# A minibinder against a putative Bacteroidota pyrophosphatase

The target was a putative manganese-dependent inorganic pyrophosphatase from Bacteroidota, possibly just one domain of it. Its site combined helices and loops, and a 75-residue minibinder met it with two helices. All structures and binding effects here were computed, not measured.

Target sequence: MKKREPVSNIMTNKVYSVQENAPLQEVVALFRKHKIRHIPVLDGNKVSGIISRTDINRLTFGALFENQEGADEAVLEILTVPQVMTGKPKMVNSNDSIRDVAEIFANEEFHALPVVDGEELKGIVTTTDIIKYMLEQY

Starting binder: DPADRDEIKRRILPLVPYFVARIEAFRRRGGGDREARVEALKRRVRRISRSALADPSEEAYRELQRAVEEFERSQ

Co-folded model of the target and the binder:
């Protein structure tokens, strides 16, 4: 494994994101339409947060009870993206090494990190991306 | 400590869907003429959750928890 290979080589380039003022219904729609587990939240062009599919699943309490569509819709109307998101997320730069990113995942409870250049979102890197990369080295 | 605020926020958030589900059950049991009361309760949930999530603390958690308990007792 090259010590200096950048995380941008293994990250997911196609990133679905939302603005802070987007309705939570947009977040739900993105998770429903795409096979993704994390959505970065933007304030303009700056990353301000991250929402996971698990975060949304915890809010759709009615999905555990029969015919609770009205309750789920009401929750999505009451809560906002900033209220649900993890704010001030840890981020990495696109030229950070895969080794350093792997060390972050090993020492923290994160499963995904936004990848940026300066303030601009470029992608998302996951523990799965790291594992796939390491499997390719064998 | 920001990690403590995030943890308290994660404890507060589930009370919102729980409270909303209880309000919707109240609507269904009434058989019709409860819409104004339901909307007032939802506005109350919005106000309390906004306050609690803007400044998460053990006190904010307990305040929201008490509001849920008061509603359940009134049924």
């Amino acid at each position: 494994m090259k010590k200096r290979e950048p995380v941008s080589n293994i990250m997911t380039n196609k990133v679905y994101s939302v603005q802070e003022n987007a309705p939570l219904q947009e977040v739900v729609a993105l998770f429903r339409k795409h096979k993704i587990r994390h959505i970065p939240v933007l304030d303009g062009n700056k990353v301000s947060g991250i929402i996971s599919r698990t975060d949304i699943n915890r809010l759709t309490f009615g999905a555990l009870f029969e015919n609770q569509e009205g309750a789920d819709e009401a929750v999505l109307e009451i809560l906002t993206v900033p209220q649900v998101m993890t704010g001030k997320p840890k981020m990495v730069n696109s030229n950070d090494s895969i080794r350093d990113v792997a060390e972050i995942f090993a020492n923290e409870e994160f499963h995904a990190l936004p990848v940026v250049d300066g303030e601009e979102l470029k992608g998302i890197v996951t523990t799965t991306d790291i594992i796939k990369y390491m499997l390719e080295q064998y | 400590d920001p990690a403590d605020r995030d943890e308290i926020k994660r404890r507060i958030l589930p009370l919102v869907p729980y409270f909303v589900a209880r309000i919707e059950a109240f609507r269904r049991r009434g058989g019709g003429d409860r819409e104004a009361r339901v909307e007032a309760l939802k506005r109350r949930v919005r106000r309390i959750s906004r306050s609690a999530l803007a400044d998460p603390s053990e006190e904010a958690y307990r305040e929201l928890q008490r509001a849920v308990e008061e509603f359940e007792r009134s049924q």

Each design was made from, and compared with, the best one so far, called the baseline. Edits always refer to binder residues.

## The surface from Leu59 to Gln83

The first design, p.Val45Ala, shortened a helix 2 valine that packed on target Ile78. With alanine swapped in, the binder was predicted to be much weaker. No reliable pose emerged, perhaps because a lone methyl group covered Ile78 poorly.

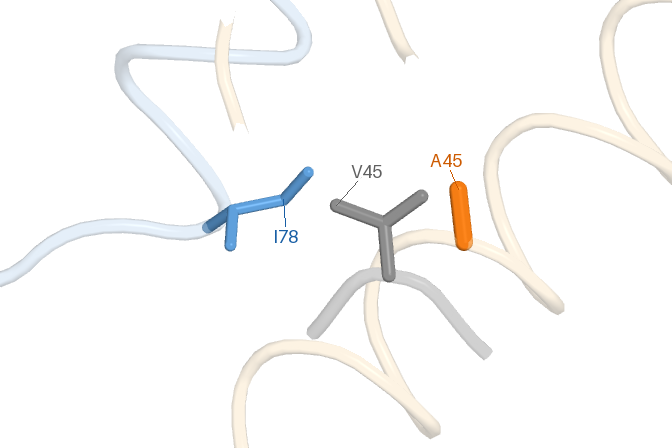
The p.Val45Ala edit beside target Ile78, with the old side chain gray, the new one orange and target residues blue. Only one of the repeated predictions is pictured each time, with dashes for its possible hydrogen bonds; the text goes by what most predictions agree on, which may be fewer bonds.

Next came p.Pro17Lys + p.Ser49Lys + p.Leu53Phe. Pro17 had rested on target Leu59, Ser49 had grazed target Ile78 and Gln83, and Leu53 had leaned on that glutamine. Predicted affinity fell sharply. The complex could not be modelled with confidence; three larger side chains may have crowded it, but none could be blamed individually.

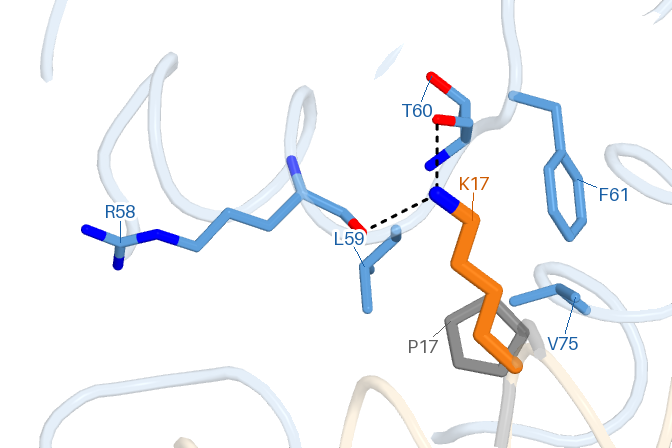
The p.Pro17Lys edit with target Arg58, Leu59, Thr60, Phe61 and Val75.

Once p.Pro17Ala alone replaced the proline touching target Leu59, binding was expected to stay about level, and the baseline was kept. Ala17 touched target Leu59 and Val75. Binder Leu13 gained target Val84, while binder Val20 took over from Val45 on target Ile78. Another small nonpolar residue apparently served equally well.

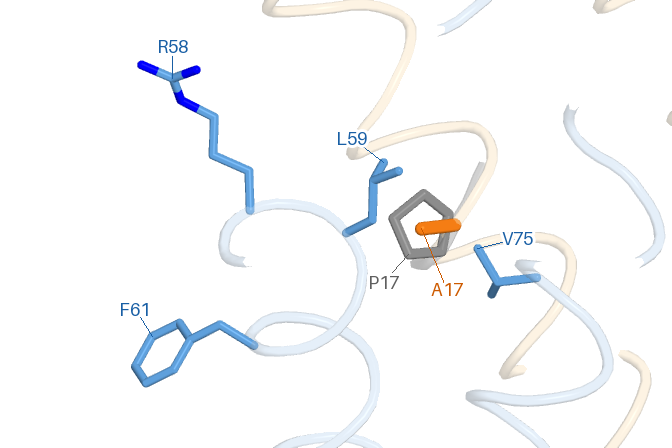
The p.Pro17Ala edit with target Arg58, Leu59, Phe61 and Val75.

The p.Val16Lys edit changed a helix 1 residue lying against target Leu79. It produced far looser predicted binding. No convincing pose remained, plausibly because a long, charged side chain is costly to bury against leucine.

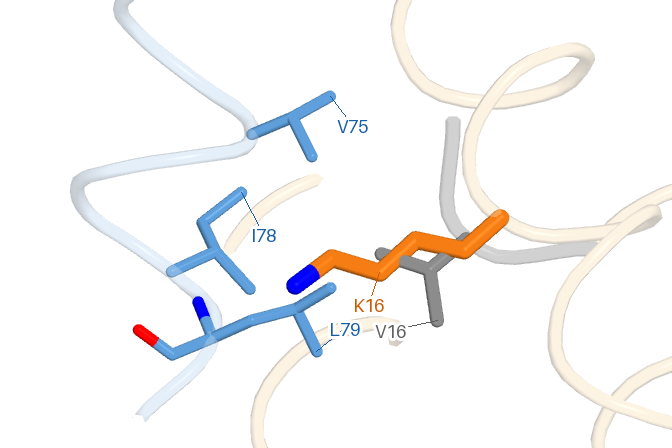
The p.Val16Lys edit, laid onto the earlier pose, with target Val75, Ile78 and Leu79.

In p.Leu53Tyr, an aromatic ring replaced the leucine on target Gln83. The computed effect on binding was a large reduction. Tyr53 packed on target Pro82 and Gln83, but binder Lys9 lost its hydrogen bonds to both backbones, suggesting that the ring disturbed this end of the interface.

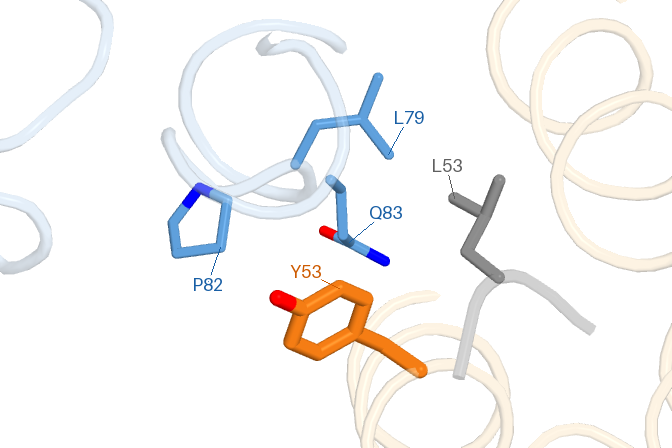
The p.Leu53Tyr edit with target Leu79, Pro82 and Gln83.

## Along helix 1, from Ala71 to Met85

The next design carried p.Ala21Arg + p.Glu24Met + p.Ser49Ala. Ala21 had brushed target Ala71, Glu24 had packed on it, and Ser49 had only skimmed target Ile78 and Gln83. The combination seemed to help predicted binding and became the baseline.

Arg21 now lay on target Phe61, Met24 covered target Gly70 and Ala71, and Ala49 just reached target Gln83. Elsewhere, binder Leu13 gained target Leu59, and binder Lys42 formed a salt bridge with target Glu77. Methionine may have suited that small nonpolar patch better than glutamate, though no edit was tested alone.

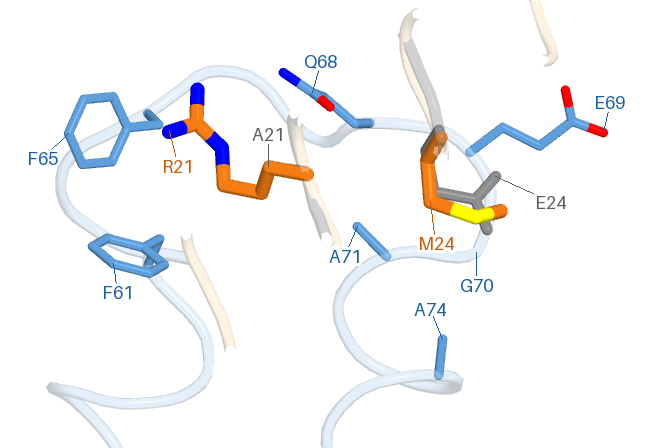
The p.Ala21Arg and p.Glu24Met edits with nearby target residues, including Phe61, Gly70 and Ala71.

In p.Leu13Tyr + p.Val16Ala + p.Ala25Val, the original Leu13 had touched target Leu59 and Leu79, Val16 had shared Leu79, and Ala25 had lacked a steady partner. With these swaps, the binder ended up much weaker in the prediction. Its placement was uncertain. Reshaping both residues on Leu79 may have spoiled the fit, but the individual effects were inseparable.

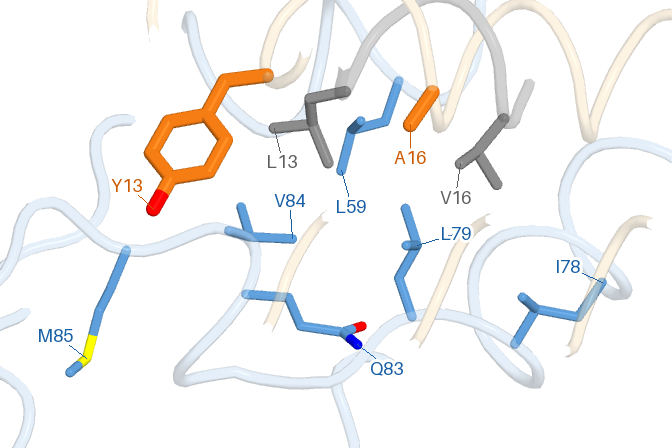
The p.Leu13Tyr and p.Val16Ala edits, laid onto the earlier pose, with target residues including Leu59, Ile78 and Leu79.

The p.Lys9Asn edit replaced a lysine that packed on target Gln83 and hydrogen-bonded to the backbone of target Pro82, Gln83 and Met85. Modelled affinity dropped steeply. No dependable pose was found; asparagine can donate hydrogen bonds, but it lacks lysine's reach and charge.

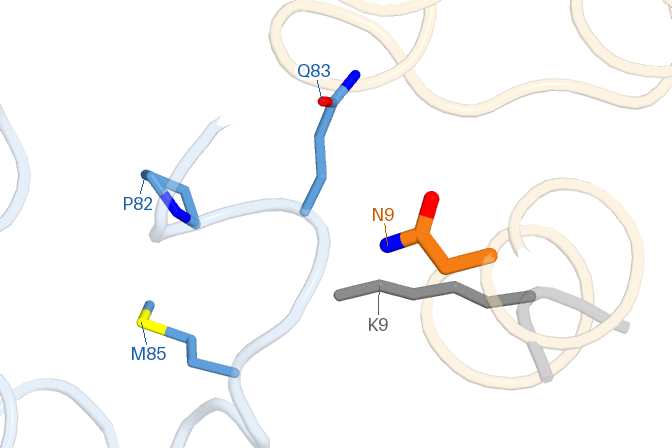
The p.Lys9Asn edit with target Pro82, Gln83 and Met85.

Once p.Lys9Leu put a hydrocarbon in place of the same backbone-binding lysine, binding was expected to decrease greatly. This complex was also unresolved. Together, the two designs suggested that the target's backbone carbonyls needed a long, positively charged donor.

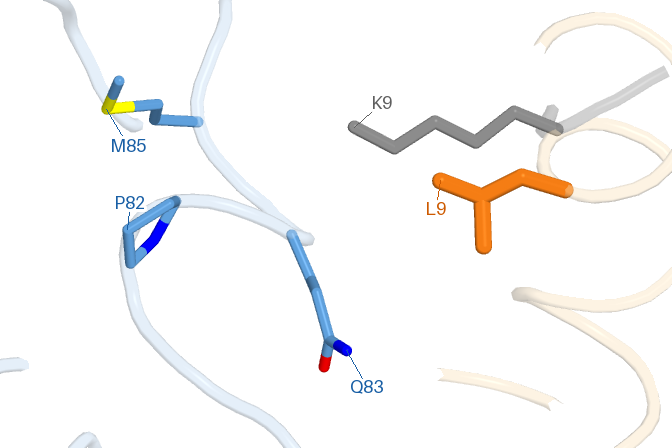
The p.Lys9Leu edit with target Pro82, Gln83 and Met85.

## Around Glu77 and Arg58

The p.Arg46Ala edit trimmed a helix 2 arginine that, in this baseline, simply packed on target Ile78. It produced looser predicted binding. Ala46 still touched Ile78, so the contacts did not explain the loss, though removing a positive charge near target Glu77 may have mattered.

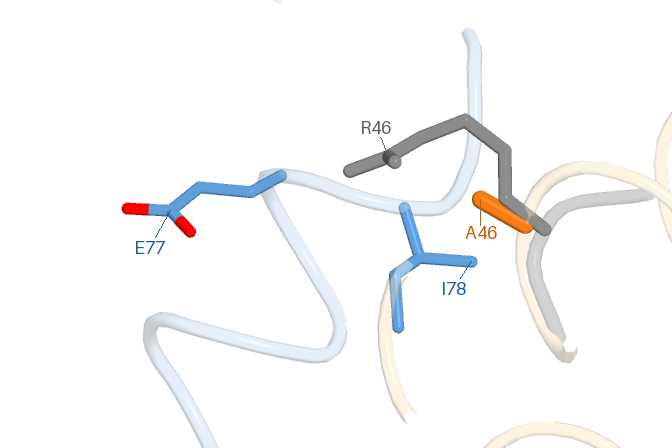
The p.Arg46Ala edit with target Glu77 and Ile78.

With p.Pro14Asp, an acid replaced a helix 1 proline that had no lasting target contact. The computed effect on binding was an improvement, and this design became the baseline, retaining the earlier three edits.

Asp14 formed a salt bridge with target Arg58, the likely source of the gain; removing proline may also have steadied the helix. There were apparent costs. Binder Arg10 now sat near the like-charged Arg58, and binder Leu13 left target Leu59. Binder Lys9 lost its bond to target Pro82 and its packing on target Gln83.

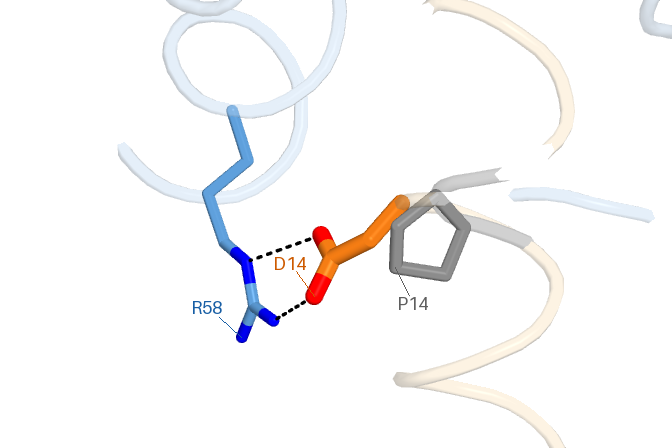
The p.Pro14Asp edit with target Arg58.

The p.Phe26Tyr edit added a hydroxyl to a helix 1 residue with no steady target partner. It seemed to do little to predicted binding and was not kept. Tyr26 found no partner either, which probably explained the indifference.

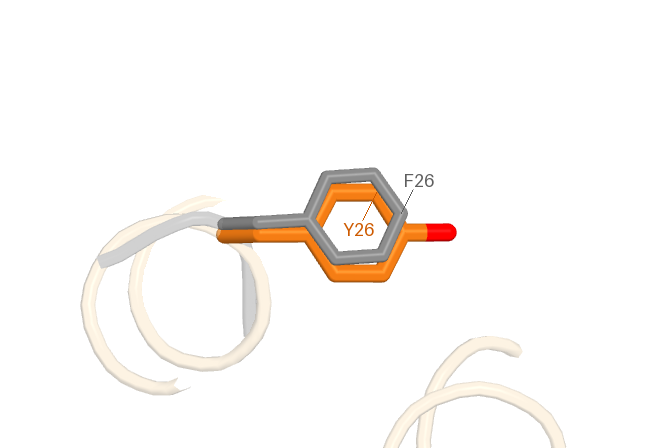
The p.Phe26Tyr edit, with no target residue close enough to draw.

## Helix 2 and the stretch from Glu77 to Gln83

The p.Leu53Gln edit made the residue packing on target Gln83 polar. With glutamine swapped in, the binder was predicted to be weaker. Gln53 hydrogen-bonded to target Thr80 and packed on target Pro82 and Gln83, and the backbone of binder Ala49 bonded to Gln83. The Arg10 charge clash disappeared, but so did the salt bridge from binder Lys42 to target Glu77. Like tyrosine, glutamine may have shifted the fit, and extra contacts did not compensate.

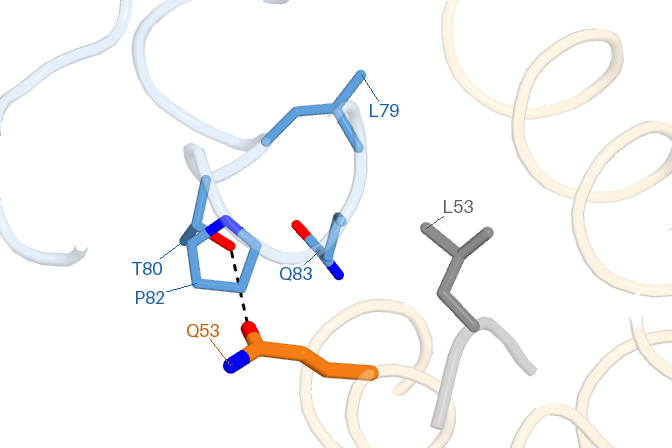
The p.Leu53Gln edit with target Leu79, Thr80, Pro82 and Gln83.

In p.Arg50Asp, the charge was reversed on a residue that only grazed target Gln83. Predicted affinity was essentially unchanged, so the baseline stood. Asp50 hydrogen-bonded to Gln83, but such a peripheral bond may merely have replaced one to water.

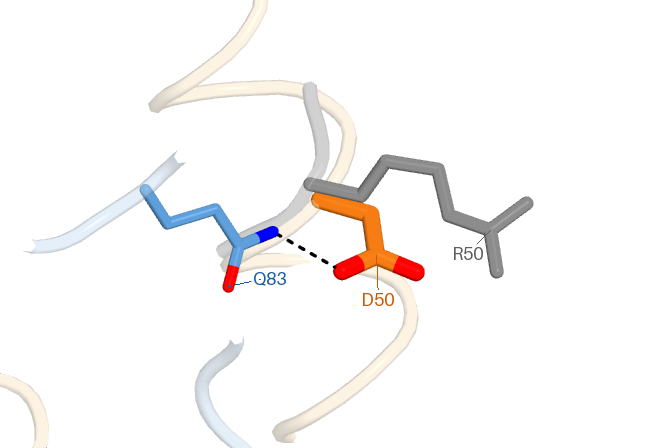
The p.Arg50Asp edit with target Gln83.

The p.Arg46Tyr edit replaced an arginine that now both packed on target Ile78 and hydrogen-bonded to the backbone of target Glu77. Binding was expected to decrease markedly. No trustworthy pose resulted. As with alanine, the flexible, positive side chain was gone, and the rigid ring may also have fitted badly.

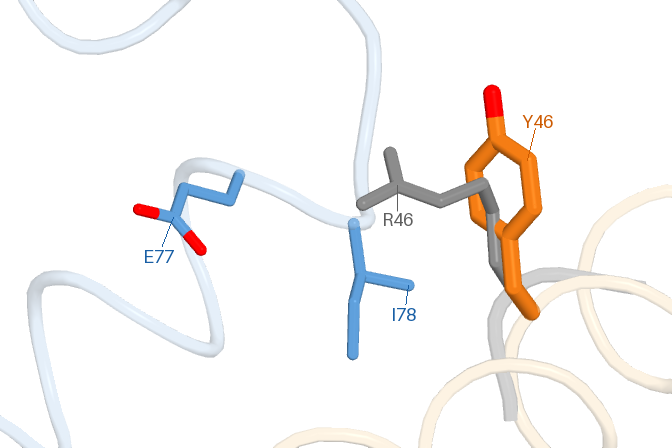
The p.Arg46Tyr edit with target Glu77 and Ile78.

In p.Arg10Gln + p.Val16Lys + p.Arg50Gln, Arg10 had been close to target Arg58, Val16 had packed on target Leu79, and Arg50 had brushed target Gln83. The trio produced far looser predicted binding. The pose was again uncertain. Lys16 was the likeliest cause, having been damaging alone, so the value of removing Arg10 remained unknown.

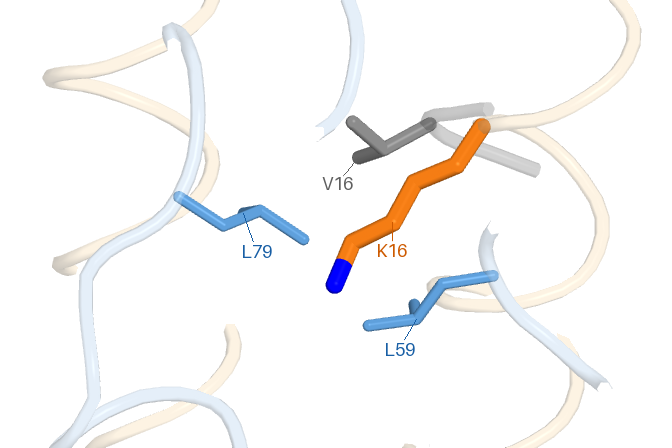
The p.Val16Lys edit with target Leu59 and Leu79.

## The whole interface

The best design carried p.Pro14Asp + p.Ala21Arg + p.Glu24Met + p.Ser49Ala and was predicted, with a confident interface, to bind far better than the start. In this model, binder Arg21 hydrogen-bonded to the backbone of target Leu59 and formed a salt bridge with target Asp72.

Final binder: DPADRDEIKRRILDLVPYFVRRIMAFRRRGGGDREARVEALKRRVRRIARSALADPSEEAYRELQRAVEEFERSQ

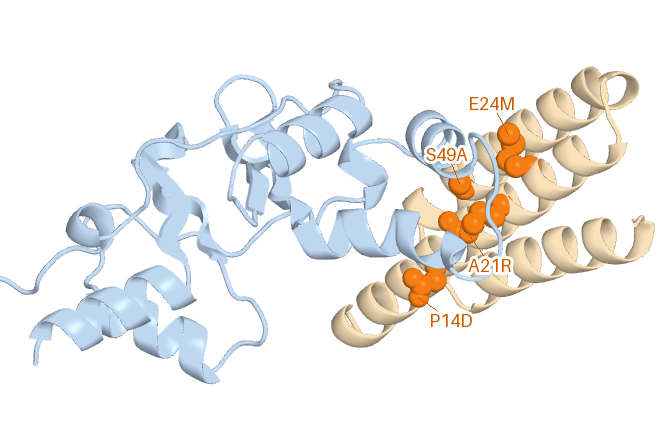
The final complex, with the target pale blue, the binder pale orange and side chains differing from the start as orange spheres.

## What this target wants

The predictions favored compact nonpolar side chains on the target's Leu59, Val75, Ile78 and Leu79, supplied by binder Leu13, Val16, Pro17, Val20 and Val45. Alanine was tolerated at binder position 17, and leucine was preferred at 53, against target Gln83.

Around this core, they favored long, positive donors for the target's backbone: binder Lys9 at Gln83 and Met85, and binder Arg46 at Glu77. They also favored an acid at binder position 14, facing target Arg58. Binder Arg21, Met24 and Ala49 were supported only as a group, while the single edits at 26 and 50 made little difference.

The predictions argued against replacing binder Lys9 or Arg46, shrinking Val45, putting lysine at 16, or using tyrosine or glutamine at 53, even where new contacts appeared.